User: How does this starting design, a 64-residue minibinder, sit on the cell wall hydrolase CwlJ from Bacillus subtilis?

Target: MAVVRATSADVDLMARLLRAEAEGEGKQGMLLVGNVGINRLRANCSDFKGLRTIRQMIYQPHAFEAVTHGYFYQRARDSERALARRSINGERRWPAKFSLWYFRPQGDCPAQWYNQPFVARFKSHCFYQPTAETCENVYNTF

Starting design: SREYLMRVLRASRGSEFAEMSDEELAKEAEFLAEAIEEDGDPDAVFEQLTEEQIEAIRAYIRSR

Modelled complex:
Amino acid sequence: MAVVRATSADVDLMARLLRAEAEGEGKQGMLLVGNVGINRLRANCSDFKGLRTIRQMIYQPHAFEAVTHGYFYQRARDSERALARRSINGERRWPAKFSLWYFRPQGDCPAQWYNQPFVARFKSHCFYQPTAETCENVYNTF
Amino acid sequence: SREYLMRVLRASRGSEFAEMSDEELAKEAEFLAEAIEEDGDPDAVFEQLTEEQIEAIRAYIRSR
């Protein structure tokens, strides 16, 4: 059952994001990206206050570089849509279960991302969860 | 066995796995196993798993 409002168009948009951001990270890596996106929308705190829709979350300025490239606008596969549905239904996996950020470093993962603690690395992505001061909601509301 | 893997995952000091229900942790164990099985190299997939955890995952993969 969906944990956020989502139309079929939202599922497709999410699937394109997962593909564009993490196709090279495999099925599990794409699910983790989806987890971060849904966490941002549901937590509604810090830089993510005011997000109400999947579209707003995906097109939030500076949130995902992928939306500036043509690859994002190509059709996603059925497999990526299935992963989008899993994240929209509230499936969350370590290390993204409480993460609000990820990025691909050059080299090792830094211990913090703008003062937010590191959780773990999955392949090329380093995942970061908030301090309670930044966003307790991600730990207590979902 | 999955039960063994779950015990090893829970034994981690300060880990998110220690606080999960049996149902949640079973799903996490399967997710970790699938990720490592697809890639073949647990060190390339996850850096923050202990050697004991990785060995437990590999044993689970071999047994299922």

Advisor: Its second helix and two loops form the interface. Binder Glu16, Phe17, Leu32, Phe46, Gln48 and Leu49 gather around target Trp94. Binder Phe31 lies against target Gln28, Leu31, Leu32 and Arg93, and binder Ala35 against Gln28 and Phe122. Acidic side chains pair with the target's Arg93, Lys97, Arg121 and Lys123. All structures and outcomes here are computed, so real binding may differ.

User: What does D39S+Q48E+R62A do?

Advisor: Predicted affinity is essentially unchanged, so the start remains the parent sequence. Binder Ser39 loses the aspartate's salt bridge to target Lys123, but binder Glu38 picks one up, which may compensate. In the loop, Glu48 keeps the glutamine's contacts, including a hydrogen bond to the backbone of target Arg121. Position 62 makes no lasting contact either way.

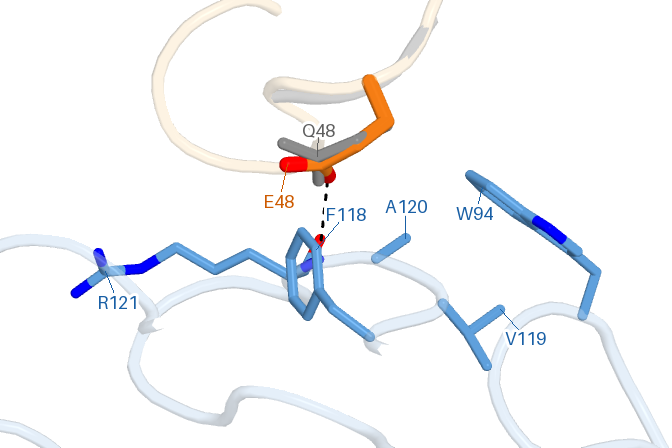
Q48E beside target Trp94, Phe118, Ala120 and Arg121, with the old side chain gray, the new one orange and target residues blue. Dashes in these pictures mark polar contacts in a single prediction; the text goes by what most predictions agree on, which may be fewer bonds.

User: And E28Q+V45T+E51D?

Advisor: Predicted affinity rises sharply, and this variant becomes the parent sequence. In helix 2, binder Gln28 gives up the salt bridge to target Arg93 but still rests against it, keeps the hydrogen bond to Trp94's backbone and adds packing against Trp94. A neutral amide may suit that aromatic neighbor better than a charge. Binder Thr45 and Glu16 gain contact with target Lys123 and Lys97 respectively, while position 51 stays off the interface. This variant alone cannot apportion the credit.

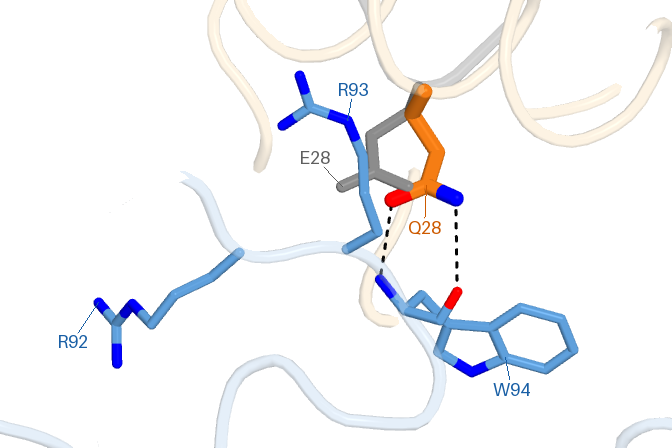
E28Q with target Arg92, Arg93 and Trp94.

User: How about E16Q+E34D+D43R?

Advisor: It outperforms the parent sequence in silico, so all three edits carry forward. The binder's loop residue 16 stays against target Trp94 and Phe98, trading contact with Lys97 for a hydrogen bond to Gln129. Binder residue 34 still only grazes target Gln28, and 43 has no stable partner. The new hydrogen bond is a plausible cause, though not an isolated one.

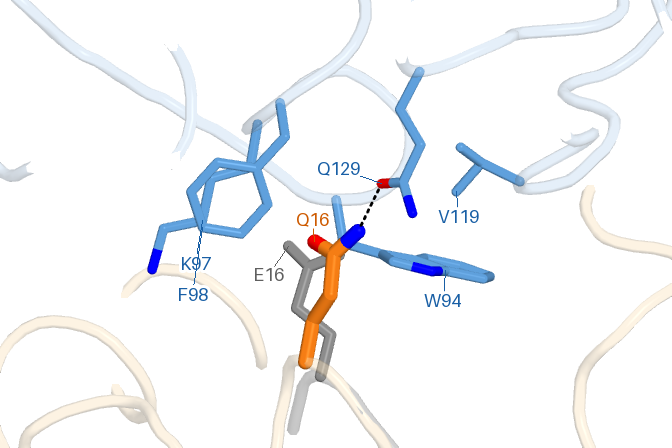
E16Q with target Trp94, Lys97, Phe98 and Gln129.

User: What happens with A35Q?

Advisor: Predicted affinity falls steeply, and the edit is dropped. Glutamine meets target Gln28 and Phe122 as alanine does, but binder Phe31 loses target Leu31, and binder Glu47 loses its salt bridge to Arg121. The longer side chain may lack room and nudge helix 2 out of place.

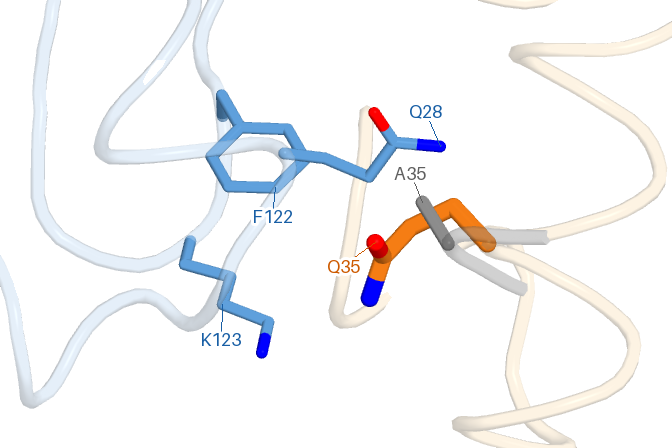
A35Q with target Gln28, Phe122 and Lys123.

User: And D51P?

Advisor: It probably underperforms in silico, so Asp51 stays. Neither residue at this helix 3 position holds a target contact. The salt bridge from binder Glu47 to target Arg121 disappears, perhaps because proline constrains the nearby backbone, but the contacts offer no direct explanation.

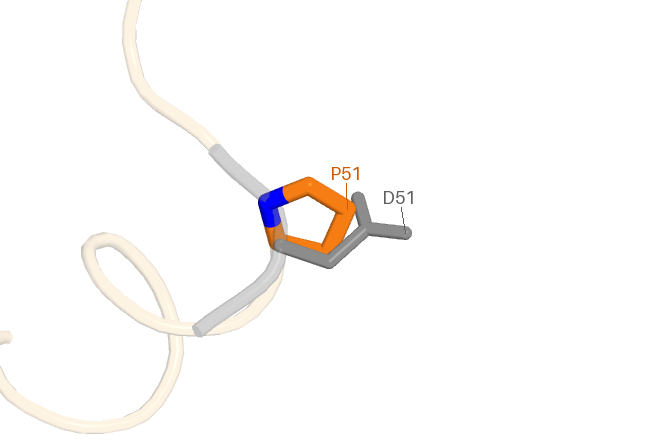
D51P, with no target residue near enough to draw.

User: What about the reversal T45V?

Advisor: It is predicted to be tolerated, with no clear change, and the parent sequence keeps Thr45. Both side chains lie against target Phe122, and valine also touches Lys123. The loop's hydrogen bond to Lys123 runs between backbones and survives the swap. This suggests that V45T contributes little to the earlier gain.

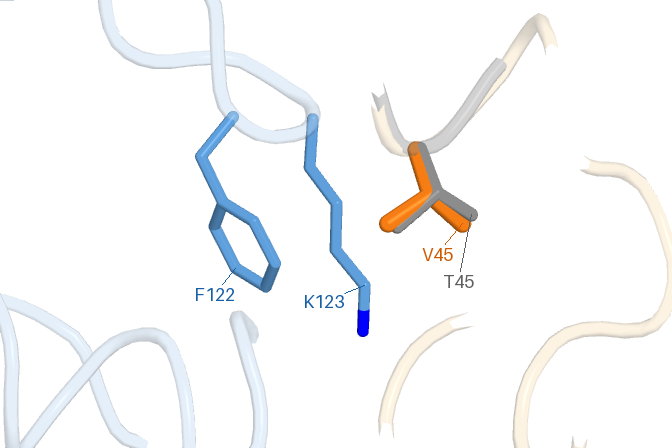
T45V with target Phe122 and Lys123.

User: How does K27D+A35Q+Q48M fare?

Advisor: It underperforms heavily in silico and is set aside. Binder Asp27 largely loses the lysine's contact with target Arg93. Met48 reaches target Trp94, but its nonpolar side chain forfeits the hydrogen bond to Arg121's backbone, although binder Glu47 gains a backbone bond there. With Gln35, binder Phe31 again loses target Leu31. Since A35Q alone is predicted to be very damaging, the other edits cannot be judged.

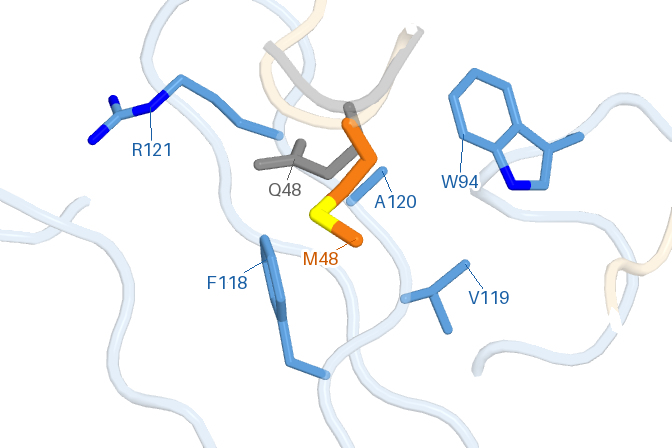
Q48M with target Trp94, Phe118, Ala120 and Arg121.

User: And E19K+Q48D?

Advisor: The pair is predicted to be advantageous and joins the parent sequence. The shorter Asp48 still contacts target Phe118 and Ala120 and hydrogen-bonds to Arg121's backbone, while loop position 19 remains unengaged. Binder Thr45 gains packing against target Lys123, and binder Glu47 loses its salt bridge. Aspartate may seat the loop more snugly, but the contacts do not settle which edit matters.

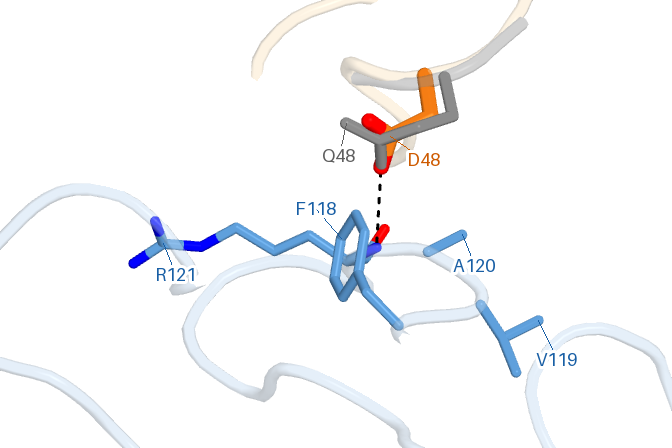
Q48D with target Phe118, Val119, Ala120 and Arg121.

User: What comes of A35Y+E38N?

Advisor: Predicted affinity falls drastically, and neither edit is kept. In the parent sequence, Ala35 sits against target Gln28 and Phe122, and Glu38 merely brushes target Lys27 and Gln28. The variant cannot be placed reliably on the target, so its contacts are unknown. Crowding by tyrosine would fit the result for glutamine at 35, though E38N may contribute.

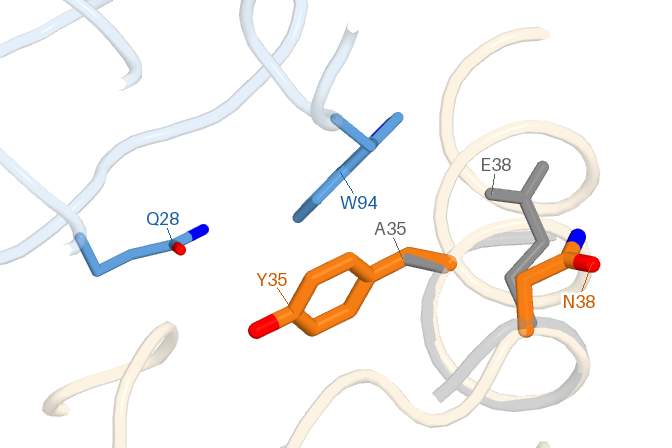
A35Y+E38N near target Gln28 and Trp94, with the old binder laid onto the new pose.

User: What does E47P do?

Advisor: Predicted affinity holds about level, and Glu47 stays. Proline leans on target Arg121 just as glutamate does. The parent sequence already lacks the salt bridge here, so this loop position appears not to need its charge.

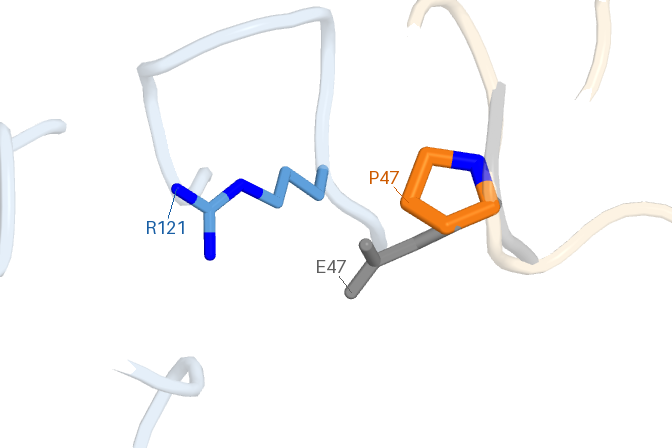
E47P with target Arg121.

User: And R58L?

Advisor: This variant slightly outperforms the parent sequence in silico and replaces it. Neither arginine nor leucine at this helix 3 position touches the target consistently, so the contacts leave the small gain unexplained.

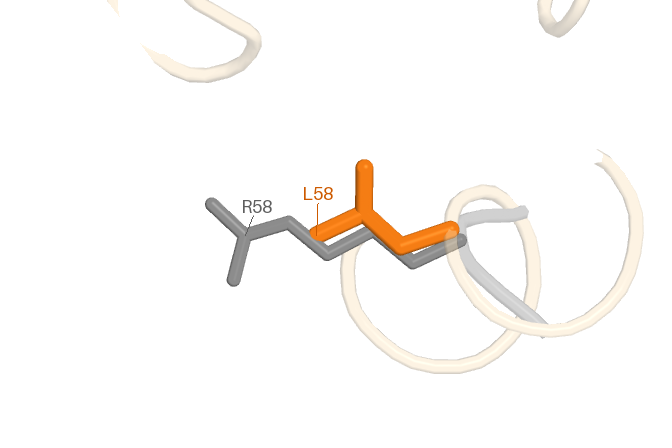
R58L, with no target residue close enough to show.

User: How about Q16E+Q28H+E47P?

Advisor: The combination is predicted to be damaging and is not adopted. Binder Glu16 stays against target Trp94 and Phe98 but loses the hydrogen bond to Gln129. Binder His28 and Pro47 preserve their predecessors' contacts, while binder Glu24 stops packing against target Lys97. E47P looks neutral alone, so suspicion falls on the lost amide at 16, the ring at 28, or both.

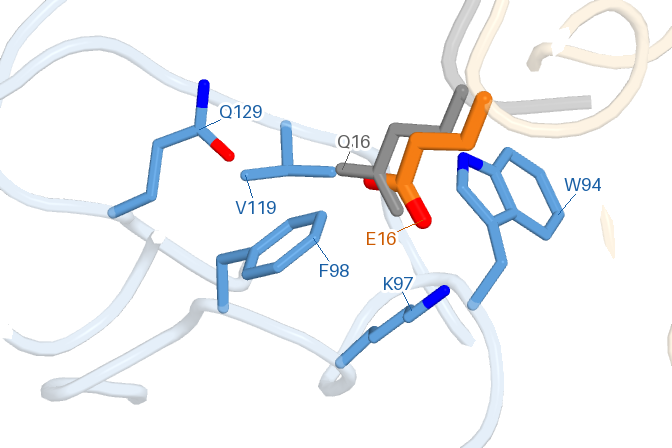
Q16E with target Trp94, Lys97, Phe98 and Gln129.

User: What about Q28E by itself?

Advisor: Predicted affinity falls, so the binder keeps Gln28. Glutamate restores the salt bridge to target Arg93 but loses packing against Trp94, and binder Glu24 loses both its packing and its salt bridge with target Lys97. New contacts from binder Met20 and Glu38 apparently do not compensate. This isolates a predicted preference for glutamine and supports a role for E28Q in the earlier gain.

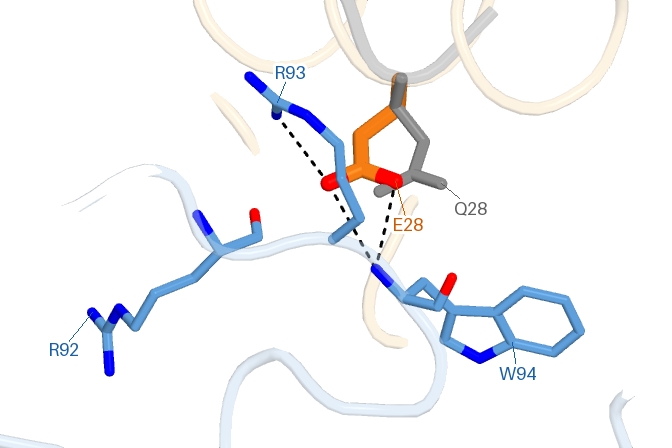
Q28E with target Arg92, Arg93 and Trp94.

User: And A44G?

Advisor: It performs much like the parent sequence in silico, and Ala44 is retained. Either residue only skims target Lys123 from the loop, so the methyl group seems to matter little, even though binder Glu24 loses its packing against target Lys97.

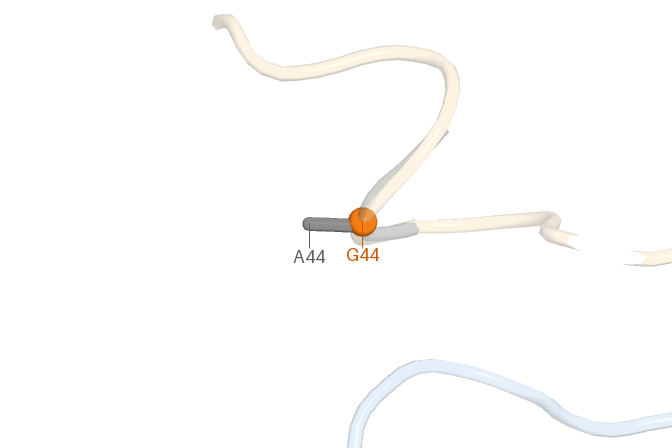
A44G, with no target residue within drawing range.

User: What happens with F31W+D34H+L49F?

Advisor: It is predicted to be severely damaging, and the parent sequence stands. Binder Trp31 hydrogen-bonds to target Gln28 and reaches Trp94 but loses Leu31. Binder Gln28 no longer nestles against target Arg93 and Trp94, and binder Ala35 leaves Phe122. His34 still grazes target Gln28, and Phe49 still meets target Trp94. The larger ring at 31 may displace helix 2, although no variant tests it alone.

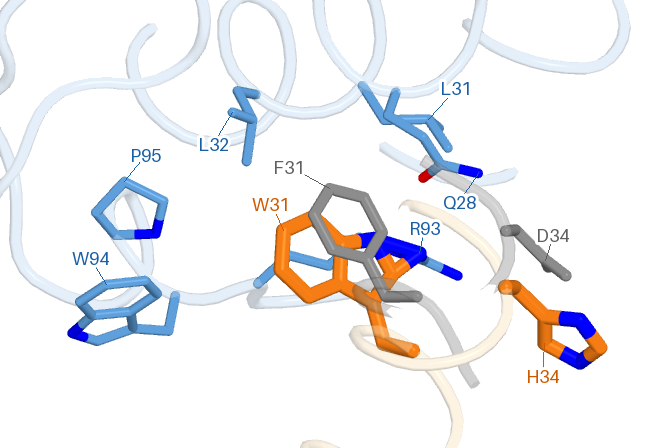
F31W+D34H with target Gln28, Leu31, Leu32, Arg93 and Trp94.

User: Which design comes out best overall?

Advisor: The one carrying E16Q+E19K+E28Q+E34D+D43R+V45T+Q48D+E51D+R58L, which far outperforms the start in silico and has a confidently predicted interface.

Final design: SREYLMRVLRASRGSQFAKMSDEELAKQAEFLADAIEEDGDPRATFEDLTDEQIEAILAYIRSR

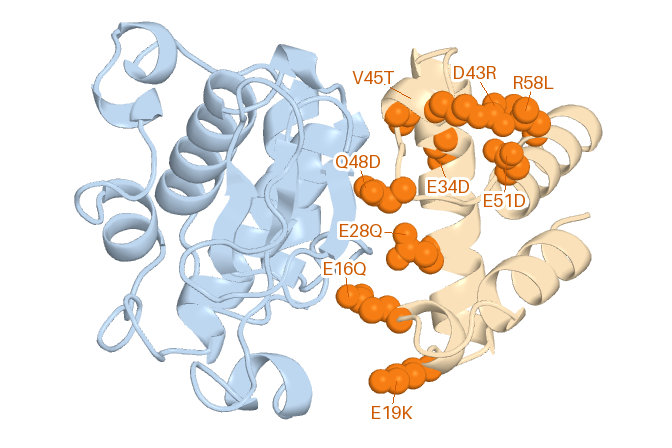
The final complex, with the target pale blue, the binder pale orange and side chains that differ from the start as orange spheres.

User: What does this target want from a binder?

Advisor: The predictions favor a hydrophobic core, with binder Phe17, Leu32, Phe46 and Leu49 around target Trp94 and binder Phe31 against target Leu31 and Leu32, though none of these is varied alone. Binder position 35, facing target Gln28 and Phe122, does best with small alanine.

Beside Trp94 they favor neutral amides: glutamine at binder 28 and, less certainly, at 16, where it bonds to target Gln129. In the loop, they accept threonine or valine at 45, pairing with the backbone of target Lys123, and lean toward a polar residue such as aspartate at 48, bonding to the backbone of target Arg121. Binder Glu24 and Asp39 supply salt bridges to target Lys97 and Lys123, although the latter seems replaceable.

They argue against bulk at binder 35, possibly against tryptophan at 31, and against assuming that every basic target residue needs an acidic partner.